# Substitutions in an antibody Fv modelled against a bacterial cyclodiphosphate synthase

A glutamate flanked by leucines on a helix marks this site on bacterial 2-C-methyl-D-erythritol 2,4-cyclodiphosphate synthase. All structures and outcomes here are computed, and none has been tested in the laboratory.

Target: MRVGLGYDIHRLVTGRKLVLGGVEIPFEKGLDGHSDADVLVHAVCDAVLGAAGMDDIGAHFPETDDRFRDIRSLLLLEEVRNMISGKGFAVINIDATVIAQAPRLGSYREAMEKNIAGALSITSSLVNVKFTTNEKLGPVGTGEGIAAMGIAMVESV

Starting Fv: VH: EVQLLESGGGLVQPGGSLRLSCAASGFDLSEFHLAWVRQAPGKGLEWVSRILRYTGSIHYADSVKGRFTISRDNSKNTLYLQMNSLRAEDTAVYYCAGNLYYYVRVGGKIKEKLSEHWGQGTLVTVSS VL: DIQMTQSPSSLSASVGDRVTITCRASQSIYNRLAWYQQKPGKAPKLLIYKASSLQTGVPSRFSGSGSGTEFSLTISGLQPDDFATYYCQQRSVFAWTFGQGTKVEIK

Folding the sequences together gives this model.
């Protein structure tokens, strides 16, 4: 059994769609990035890669590669599953937290968990997505960005 | 039993359109990655398009991009391929296929296995 | 898209022979390679997935090996039922491209 940790943060900007856990969320701003900037999925990617000892998402999917422009980050998560499968690992479970002052995200939790589980080929009961504010503190608390953390457990196959 | 059944093939003139259907039975279509694969007479297999289960993300082969549209209707458990601006080189048997990787435990070890199903194919002939 | 180069394009063999077909990917596909058997007028039949995993119901004389960019399908002790065309396929998150095929014929 091996454990990995992921963390990601993206700036909220006007003119972008807000995508978290593969769910498009109605909001006045979205996250800035080369992909769909799905900060939750990126944190999960890093957690899974970390558990397998395979660096992080940036090492495998550089921002400079035009193939990944506006790509859905759940595609990247499926590719991460393919990578760790090739190295002899399977994902056991995911625990994640999204840190956002706004919008409220709780009603999207089940859809996010289903999407992440689907990309990883595990049942949705093995994915837990939680939400918290940053208590109006710092860049996340003042609405400048959204952050996410993820923990992944993997097992040798 | 999981089964896939293609329909909608036939003879069509160059420049015409045709819509293929692939009806799934014995499983929820939304749980599988889905693809169209074609084979021209006497030629090899050519991947045409795929749609992913969890995102609905779509990708096309360069040879059909801009002319073909893959879609699914989960309420009818059916995959579609809309083919527009057809050319003679689109003449082929068209197969639909579905695949799902899943985990099982065998003797305390986790294994990744594949469930994969193919239809019987439907012939599309593009000729004037 | 990732190009798959399969060789040879055809071969002639006798019952009992050992044959090997190779497949090269234009970039690493890790272990996401499948092997198919196809007979005239039939849909392709999956033999091997994840480069080396034998699909349920496929005889053990079929085996796959390789990772990264180089892969092989081996048939040990060729049977009359094995005269067919064989394809490799890669499955990236983008395209699911096939090799050109290898026809295995009776000598």
């Amino acid at each position: 059994m091996r454990v990995g940790l992921g963390y990601d943060i993206h700036r909220l900007v006007t003119g972008r769609k807000l995508v978290l856990g593969g769910v498009e969320i109605p909001f006045e701003k979205g996250l800035d990035g080369h992909s769909d900037a799905d900060v939750l999925v990126h944190a999960v990617c890093d957690a899974v890669l970390g558990a397998a000892g395979m660096d992080d998402i940036g090492a495998h999917f550089p921002e400079t590669d035009d193939r990944f422009r506006d790509i859905r980050s759940l595609l990247l998560l499926e590719e991460v599953r393919n990578m760790i499968s090739g190295k002899g690992f399977a994902v056991i479970n995911i625990d994640a937290t999204v840190i956002a002052q706004a919008p409220r995200l709780g009603s999207y939790r089940e859809a996010m968990e289903k999407n992440i589980a689907g990309a990883l080929s595990i049942t949705s009961s093995l994915v837990n997505v939680k939400f918290t504010t940053n208590e109006k503190l710092g860049p996340v608390g003042t609405g400048e960005g959204i952050a996410a953390m993820g923990i992944a457990m993997v097992e040798s196959v | 039993e999981v089964q896939l059944l293609e329909s909608g093939g036939g003879l069509v003139q160059p420049g015409g359109s045709l819509r293929l259907s692939c009806a799934a039975s014995g499983f929820d279509l939304s749980e599988f990655h889905l693809a169209w694969v074609r084979q021209a007479p006497g030629k090899g297999l050519e991947w045409v398009s795929r749609i992913l289960r969890y995102t609905g993300s779509i990708h096309y082969a360069d040879s059909v991009k801009g002319r073909f549209t893959i879609s699914r209707d989960n309420s009818k458990n059916t995959l579609y391929l809309q083919m527009n601006s057809l050319r003679a080189e689109d003449t082929a048997v068209y197969y639909c296929a579905g695949n799902l990787y899943y985990y099982v435990r065998v003797g305390g070890k986790i294994k990744e296995k594949l469930s994969e199903h193919w239809g019987q194919g439907t012939l599309v002939t593009v000729s004037s | 898209d990732i190009q798959m180069t399969q060789s040879p394009s055809s071969l002639s063999a006798s019952v009992g022979d050992r044959v090997t077909i190779t497949c090269r990917a234009s970039q690493s596909i890790y272990n996401r390679l499948a092997w198919y058997q196809q007979k005239p007028g039939k849909a392709p039949k999956l033999l091997i997935y994840k480069a080396s995993s034998l699909q349920t119901g496929v005889p053990s004389r079929f085996s796959g090996s390789g990772s990264g960019t180089e892969f092989s399908l081996t048939i040990s002790g060729l049977q009359p039922d094995d005269f067919a065309t064989y394809y490799c396929q890669q499955r990236s998150v983008f395209a699911w491209t096939f090799g050109q095929g290898t026809k295995v014929e009776i000598k």

HC and LC denote the antibody's heavy and light chains, and residues without either label are the target's. Numbering is sequential along each chain. Each variant is compared with the parent sequence, the best design up to that point.

## The helix carrying Glu78 and Arg81

The first variant combines HC His33Tyr, HC Arg53Leu and HC Tyr101Lys. The original residues respectively hydrogen-bond to Glu78, hydrogen-bond to the Gly118 backbone, and graze Arg81 and Ser121. The combination is predicted to impair binding severely. No reliable pose emerges, possibly because polar contacts are disturbed and lysine brings positive charge near Arg81.

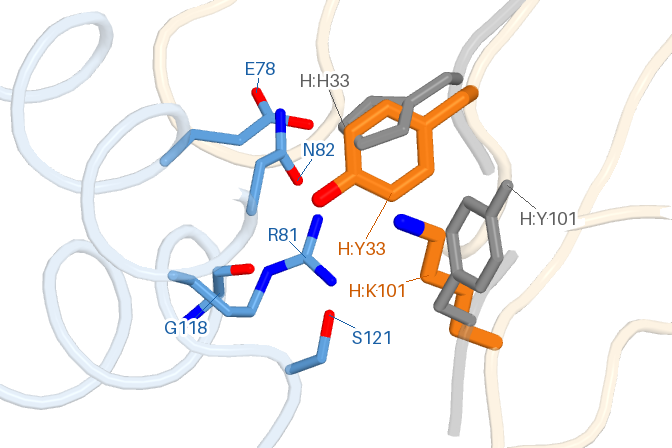
HC His33Tyr and HC Tyr101Lys overlaid on the parent pose near Glu78 and Arg81, with old side chains gray, new ones orange and target residues blue. Dashes in these pictures mark polar contacts in a single prediction; only those that persist from model to model count as bonds in the text.

HC Leu52Ala and HC Tyr103Asn replace a leucine that brushes Leu75 and Glu78 and a tyrosine lying against Ala90 and Ser121. The calculation strongly favors this pair, which becomes the parent sequence. HC Ala52 makes no lasting contact, and HC Asn103 only skims Ala90, Val91 and Ile122. The pose shifts, however: HC Arg50 gains a salt bridge with Glu78, and HC Tyr54 reaches Leu75 and Asn115. Smaller side chains may let the Fv settle into a better fit.

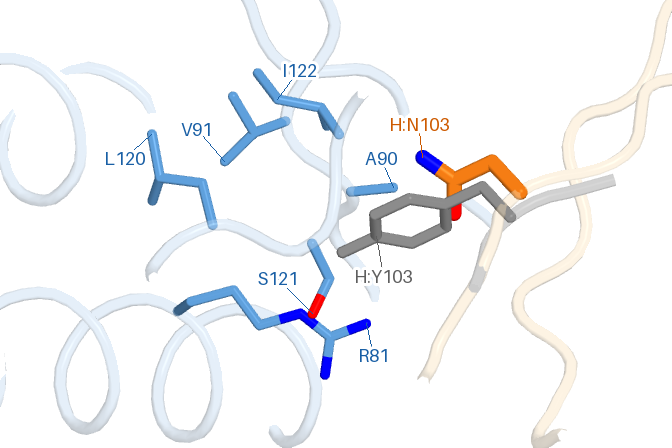
HC Tyr103Asn beside Ala90, Val91, Ser121 and Ile122.

HC His33Thr and LC Asn31Leu alter a hydrogen-bond partner of Glu78 and a contact with Gly86. Predicted binding is greatly impaired, and the complex cannot be placed with confidence. Threonine may be too short to fill the histidine's place, and leucine may suit the polar helix end poorly.

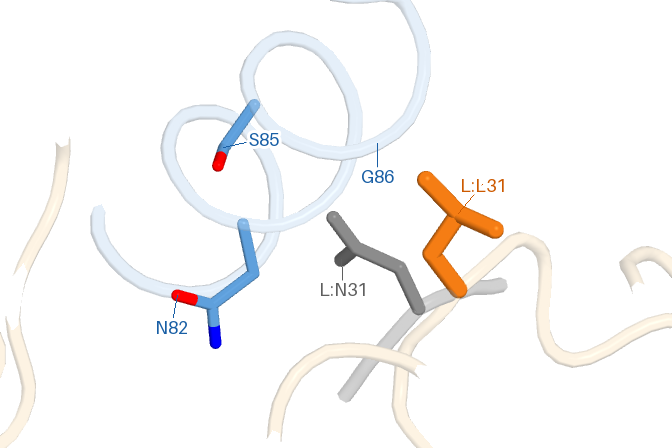
LC Asn31Leu near Asn82, Ser85 and Gly86.

## CDR-H2 and the surface between Leu74 and Ala119

The next variant carries HC Tyr54His, HC Thr55Ile, HC Tyr101Gly and HC Gly108Pro. HC Tyr54 covers Leu74, Leu75, Glu78, Asn115, Gly118 and Ala119 and hydrogen-bonds to Glu78. HC Thr55 bonds to Asn115 and the Gly22 backbone, HC Tyr101 rests on Arg81, and HC Gly108 grazes Glu155. The set is strongly disfavored by the calculation. HC His54 bonds to the Leu74 backbone but loses Leu75, Gly118 and the bond to Glu78. The HC Ile55 backbone bonds to Arg72, while HC Gly101 and HC Pro108 merely brush Ser121 and Glu155. Losing both tyrosines probably leaves the site less well covered.

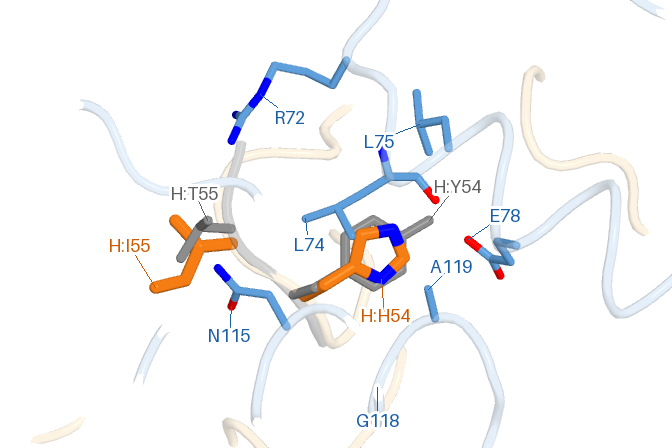
HC Tyr54His and HC Thr55Ile near Arg72, Leu74, Glu78 and Asn115.

HC Arg53Lys, HC Tyr54Lys and HC Tyr101Val change the residues lying on Gly118, the Leu74–Ala119 surface and Arg81. Together they are predicted to impair binding sharply. The model finds no dependable pose, perhaps because neither lysine nor valine reproduces a broad, flat ring.

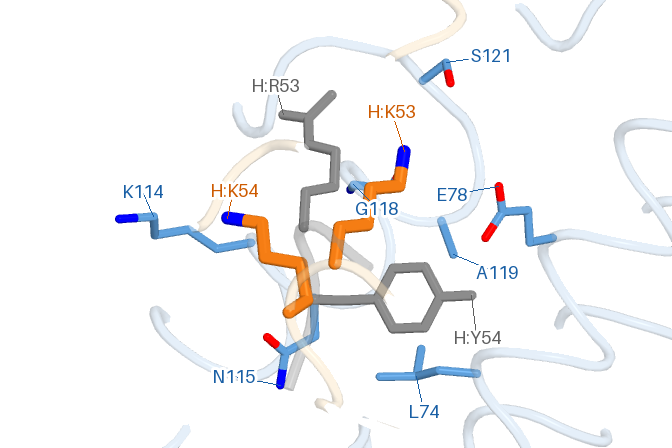
HC Tyr54Lys and HC Arg53Lys near Leu74, Glu78 and Gly118.

HC Tyr54Leu and HC Tyr101Asn replace the same tyrosines, alongside LC Phe94Asp at a contact with Phe68 and Ile71. This variant is heavily disfavored in the calculation, and its placement is uncertain. Leucine cannot hydrogen-bond to Glu78, and aspartate would put a charge against nonpolar side chains; either could contribute.

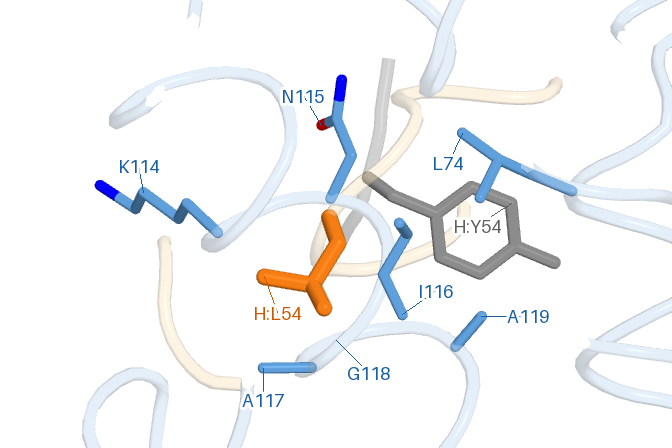
HC Tyr54Leu overlaid on the parent pose near Leu74, Asn115 and Ala119.

HC His33Gln and HC Ser57Ile modify residues touching Glu78 and Leu75, respectively. A large impairment of binding is predicted. HC Gln33 has no stable contact, although HC Ile57 meets Arg72 and Leu75, and HC Thr55 leans on Leu74 and Asn115. HC Tyr54 loses Leu74, Leu75 and its bond to Glu78, suggesting that its displacement outweighs these gains.

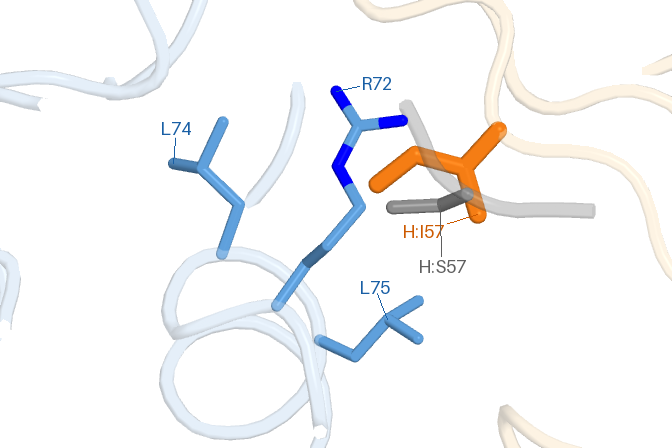
HC Ser57Ile beside Arg72, Leu74 and Leu75.

HC Tyr102Phe, LC Asn31Ser and LC Phe94Ile affect a slight contact with Ser121, the contact with Gly86, and the contact with Phe68 and Ile71. The calculation strongly disfavors them. With no trustworthy pose, the contacts cannot explain why such mild changes cost so much.

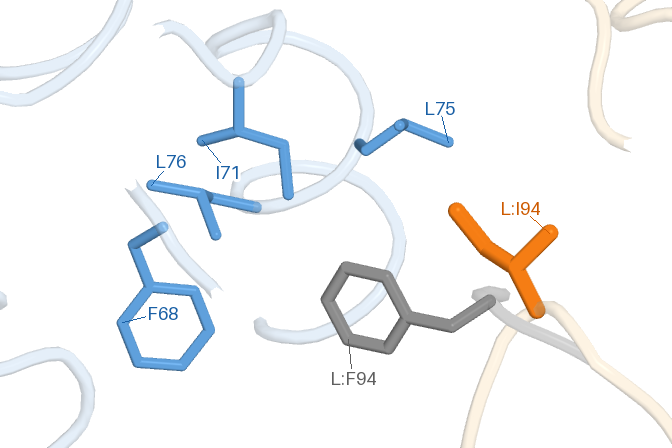
LC Phe94Ile overlaid on the parent pose near Phe68, Ile71 and Leu75.

HC Arg53Lys, HC Tyr54Asp and LC Asn31Gln revisit the contacts with Gly118, the Leu74–Ala119 surface and Gly86. They are predicted to impair binding greatly. HC Lys53 bonds to the Gly118 backbone, LC Gln31 to Ser85 and the Asn82 and Gly86 backbones, and the HC Tyr101 backbone to Ser121. Yet HC Asp54 touches only Leu74, and HC Thr55 loses its hydrogen bonds. The added bonds apparently cannot replace the ring, and aspartate may also repel Glu78.

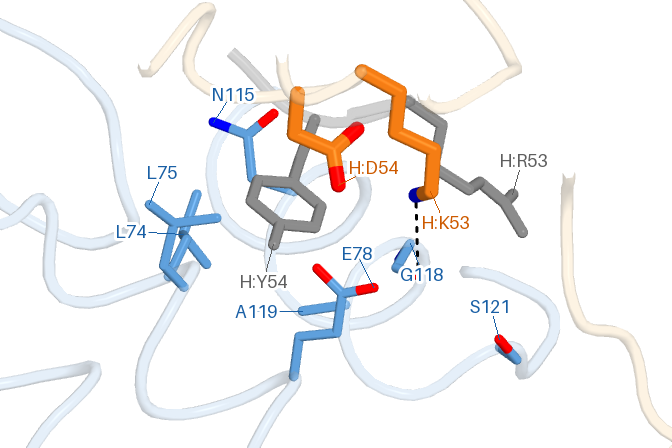
HC Tyr54Asp and HC Arg53Lys near Leu74, Glu78 and Gly118.

## CDR-H3, the light chain and the rim of the site

HC Tyr101Asp and LC Asn31Leu replace residues resting on Arg81 and Gly86. The pair is strongly disfavored by the calculation. Both contacts persist, and HC Asp101 adds a salt bridge with Arg81 and a backbone bond to Ser121. Other contacts rearrange, with HC Tyr54 losing Asn115 and HC Thr55 losing Gly22. These changes do not clearly explain the result, but a new salt bridge evidently does not ensure a better design.

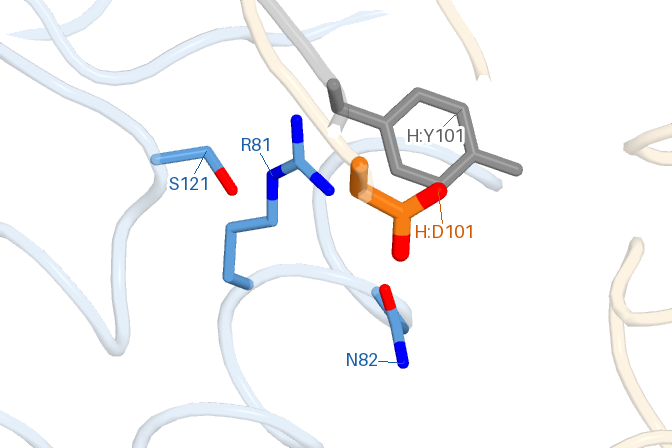
HC Tyr101Asp beside Arg81, Asn82 and Ser121.

Another variant joins HC Gly56Ala, HC Tyr101Lys, HC Arg105Tyr and LC Tyr30His. The parent residues respectively graze Arg72, rest on Arg81, form a salt bridge with Glu155 and contact Met83. Binding is predicted to be badly impaired, and no pose is well defined. Removing the Glu155 charge pair and placing lysine near Arg81 are plausible causes.

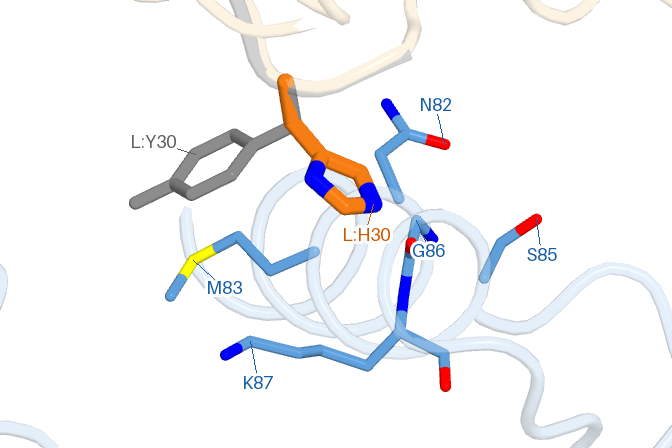
LC Tyr30His overlaid on the parent pose near Met83, Gly86 and Lys87.

In HC Thr55Ala, HC Ile110Leu and LC Arg32Gln, the threonine bonds to Gly22 and Asn115, the isoleucine lies against Glu155 and Val157, and the arginine pairs with Glu79 and touches Asn82. These substitutions are predicted to improve binding and are carried forward. HC Ala55 keeps only the backbone bond to Asn115, HC Leu110 preserves its contacts, and LC Gln32 retains Asn82 without the salt bridge. LC Asn31 gains hydrogen bonds to the Ser85 side chain and backbone, so better seating of CDR-L1 may offset the losses.

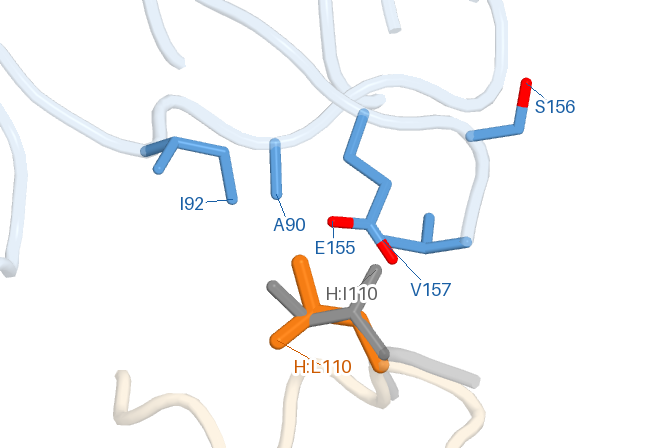
HC Ile110Leu beside Ala90, Glu155 and Val157.

HC Tyr54Arg, HC Asn103Glu, HC Leu110Ile and LC Ser53Thr follow. The tyrosine spans the Leu74–Ala119 surface, the asparagine skims Ala90, Val91 and Ile122, the leucine contacts Glu155 and Val157, and the serine has no regular partner. The calculation disfavors the variant by a wide margin and yields no credible pose. Although arginine could pair with Glu78, it may fit the surrounding nonpolar surface poorly.

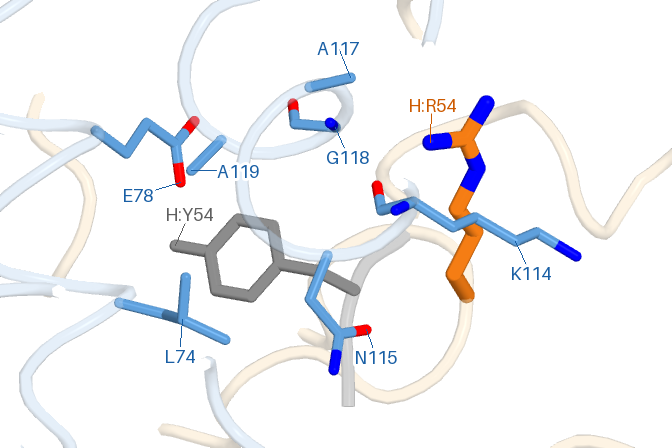
HC Tyr54Arg overlaid on the parent pose near Leu74, Glu78 and Asn115.

HC Ser57Leu accompanies LC Ser92Phe, LC Phe94Leu and LC Ala95Pro. HC Ser57 brushes Leu75, LC Phe94 contacts Phe68, Ile71 and Leu75, and the other two lack stable contacts. The set is favored by the calculation and becomes the parent sequence. HC Leu57 lies against Arg72 and LC Phe92 against Asn82 and Met83, while LC Leu94 only grazes Leu75 and LC Pro95 stays clear. HC Arg53 gains a bond to the Gly118 backbone. HC His33 loses its bond to Glu78, HC Tyr54 its Leu75 contact, and LC Asn31 its bond to the Ser85 side chain. The new packing probably compensates, and proline may stiffen CDR-L3.

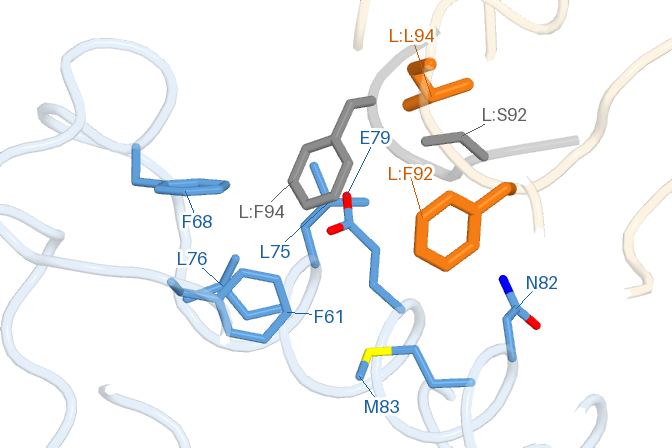
LC Phe94Leu and LC Ser92Phe near Phe68, Leu75, Asn82 and Met83.

## The complete interface

This last parent sequence is the best design, strongly favored over the start and with a confidently predicted interface. It carries HC Leu52Ala, Thr55Ala, Ser57Leu, Tyr103Asn and Ile110Leu, with LC Arg32Gln, Ser92Phe, Phe94Leu and Ala95Pro.

Final Fv: VH: EVQLLESGGGLVQPGGSLRLSCAASGFDLSEFHLAWVRQAPGKGLEWVSRIARYAGLIHYADSVKGRFTISRDNSKNTLYLQMNSLRAEDTAVYYCAGNLYYNVRVGGKLKEKLSEHWGQGTLVTVSS VL: DIQMTQSPSSLSASVGDRVTITCRASQSIYNQLAWYQQKPGKAPKLLIYKASSLQTGVPSRFSGSGSGTEFSLTISGLQPDDFATYYCQQRFVLPWTFGQGTKVEIK

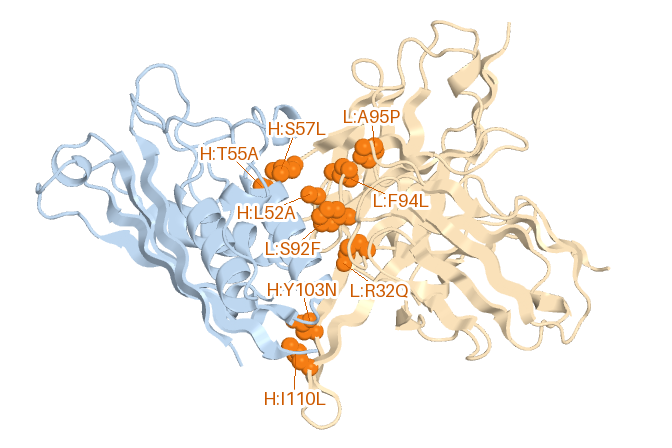
The final complex, with the target pale blue, the binder pale orange and side chains that differ from the start as orange spheres.

Because substitutions always come in groups, preferences at single positions remain inferences. The predictions favor tyrosine at HC 54, covering the Leu74–Ala119 surface and bonding to Glu78, and at HC 101, against Arg81. Complementary charges surround them: HC Arg50 with Glu78, HC Glu112 with Arg81, and HC Arg105 with Glu155. HC Arg53 and LC Asn31 supply hydrogen bonds to exposed backbone at Gly118 and Ser85. At the rim, the predictions favor aromatics at LC 30 and 92 near Met83, leucine at HC 57 and 110, and smaller side chains at HC 52, 55 and 103. They argue against replacing either central tyrosine, HC His33, HC Arg53 or LC Asn31, and against trading broad ring contacts for extra polar bonds.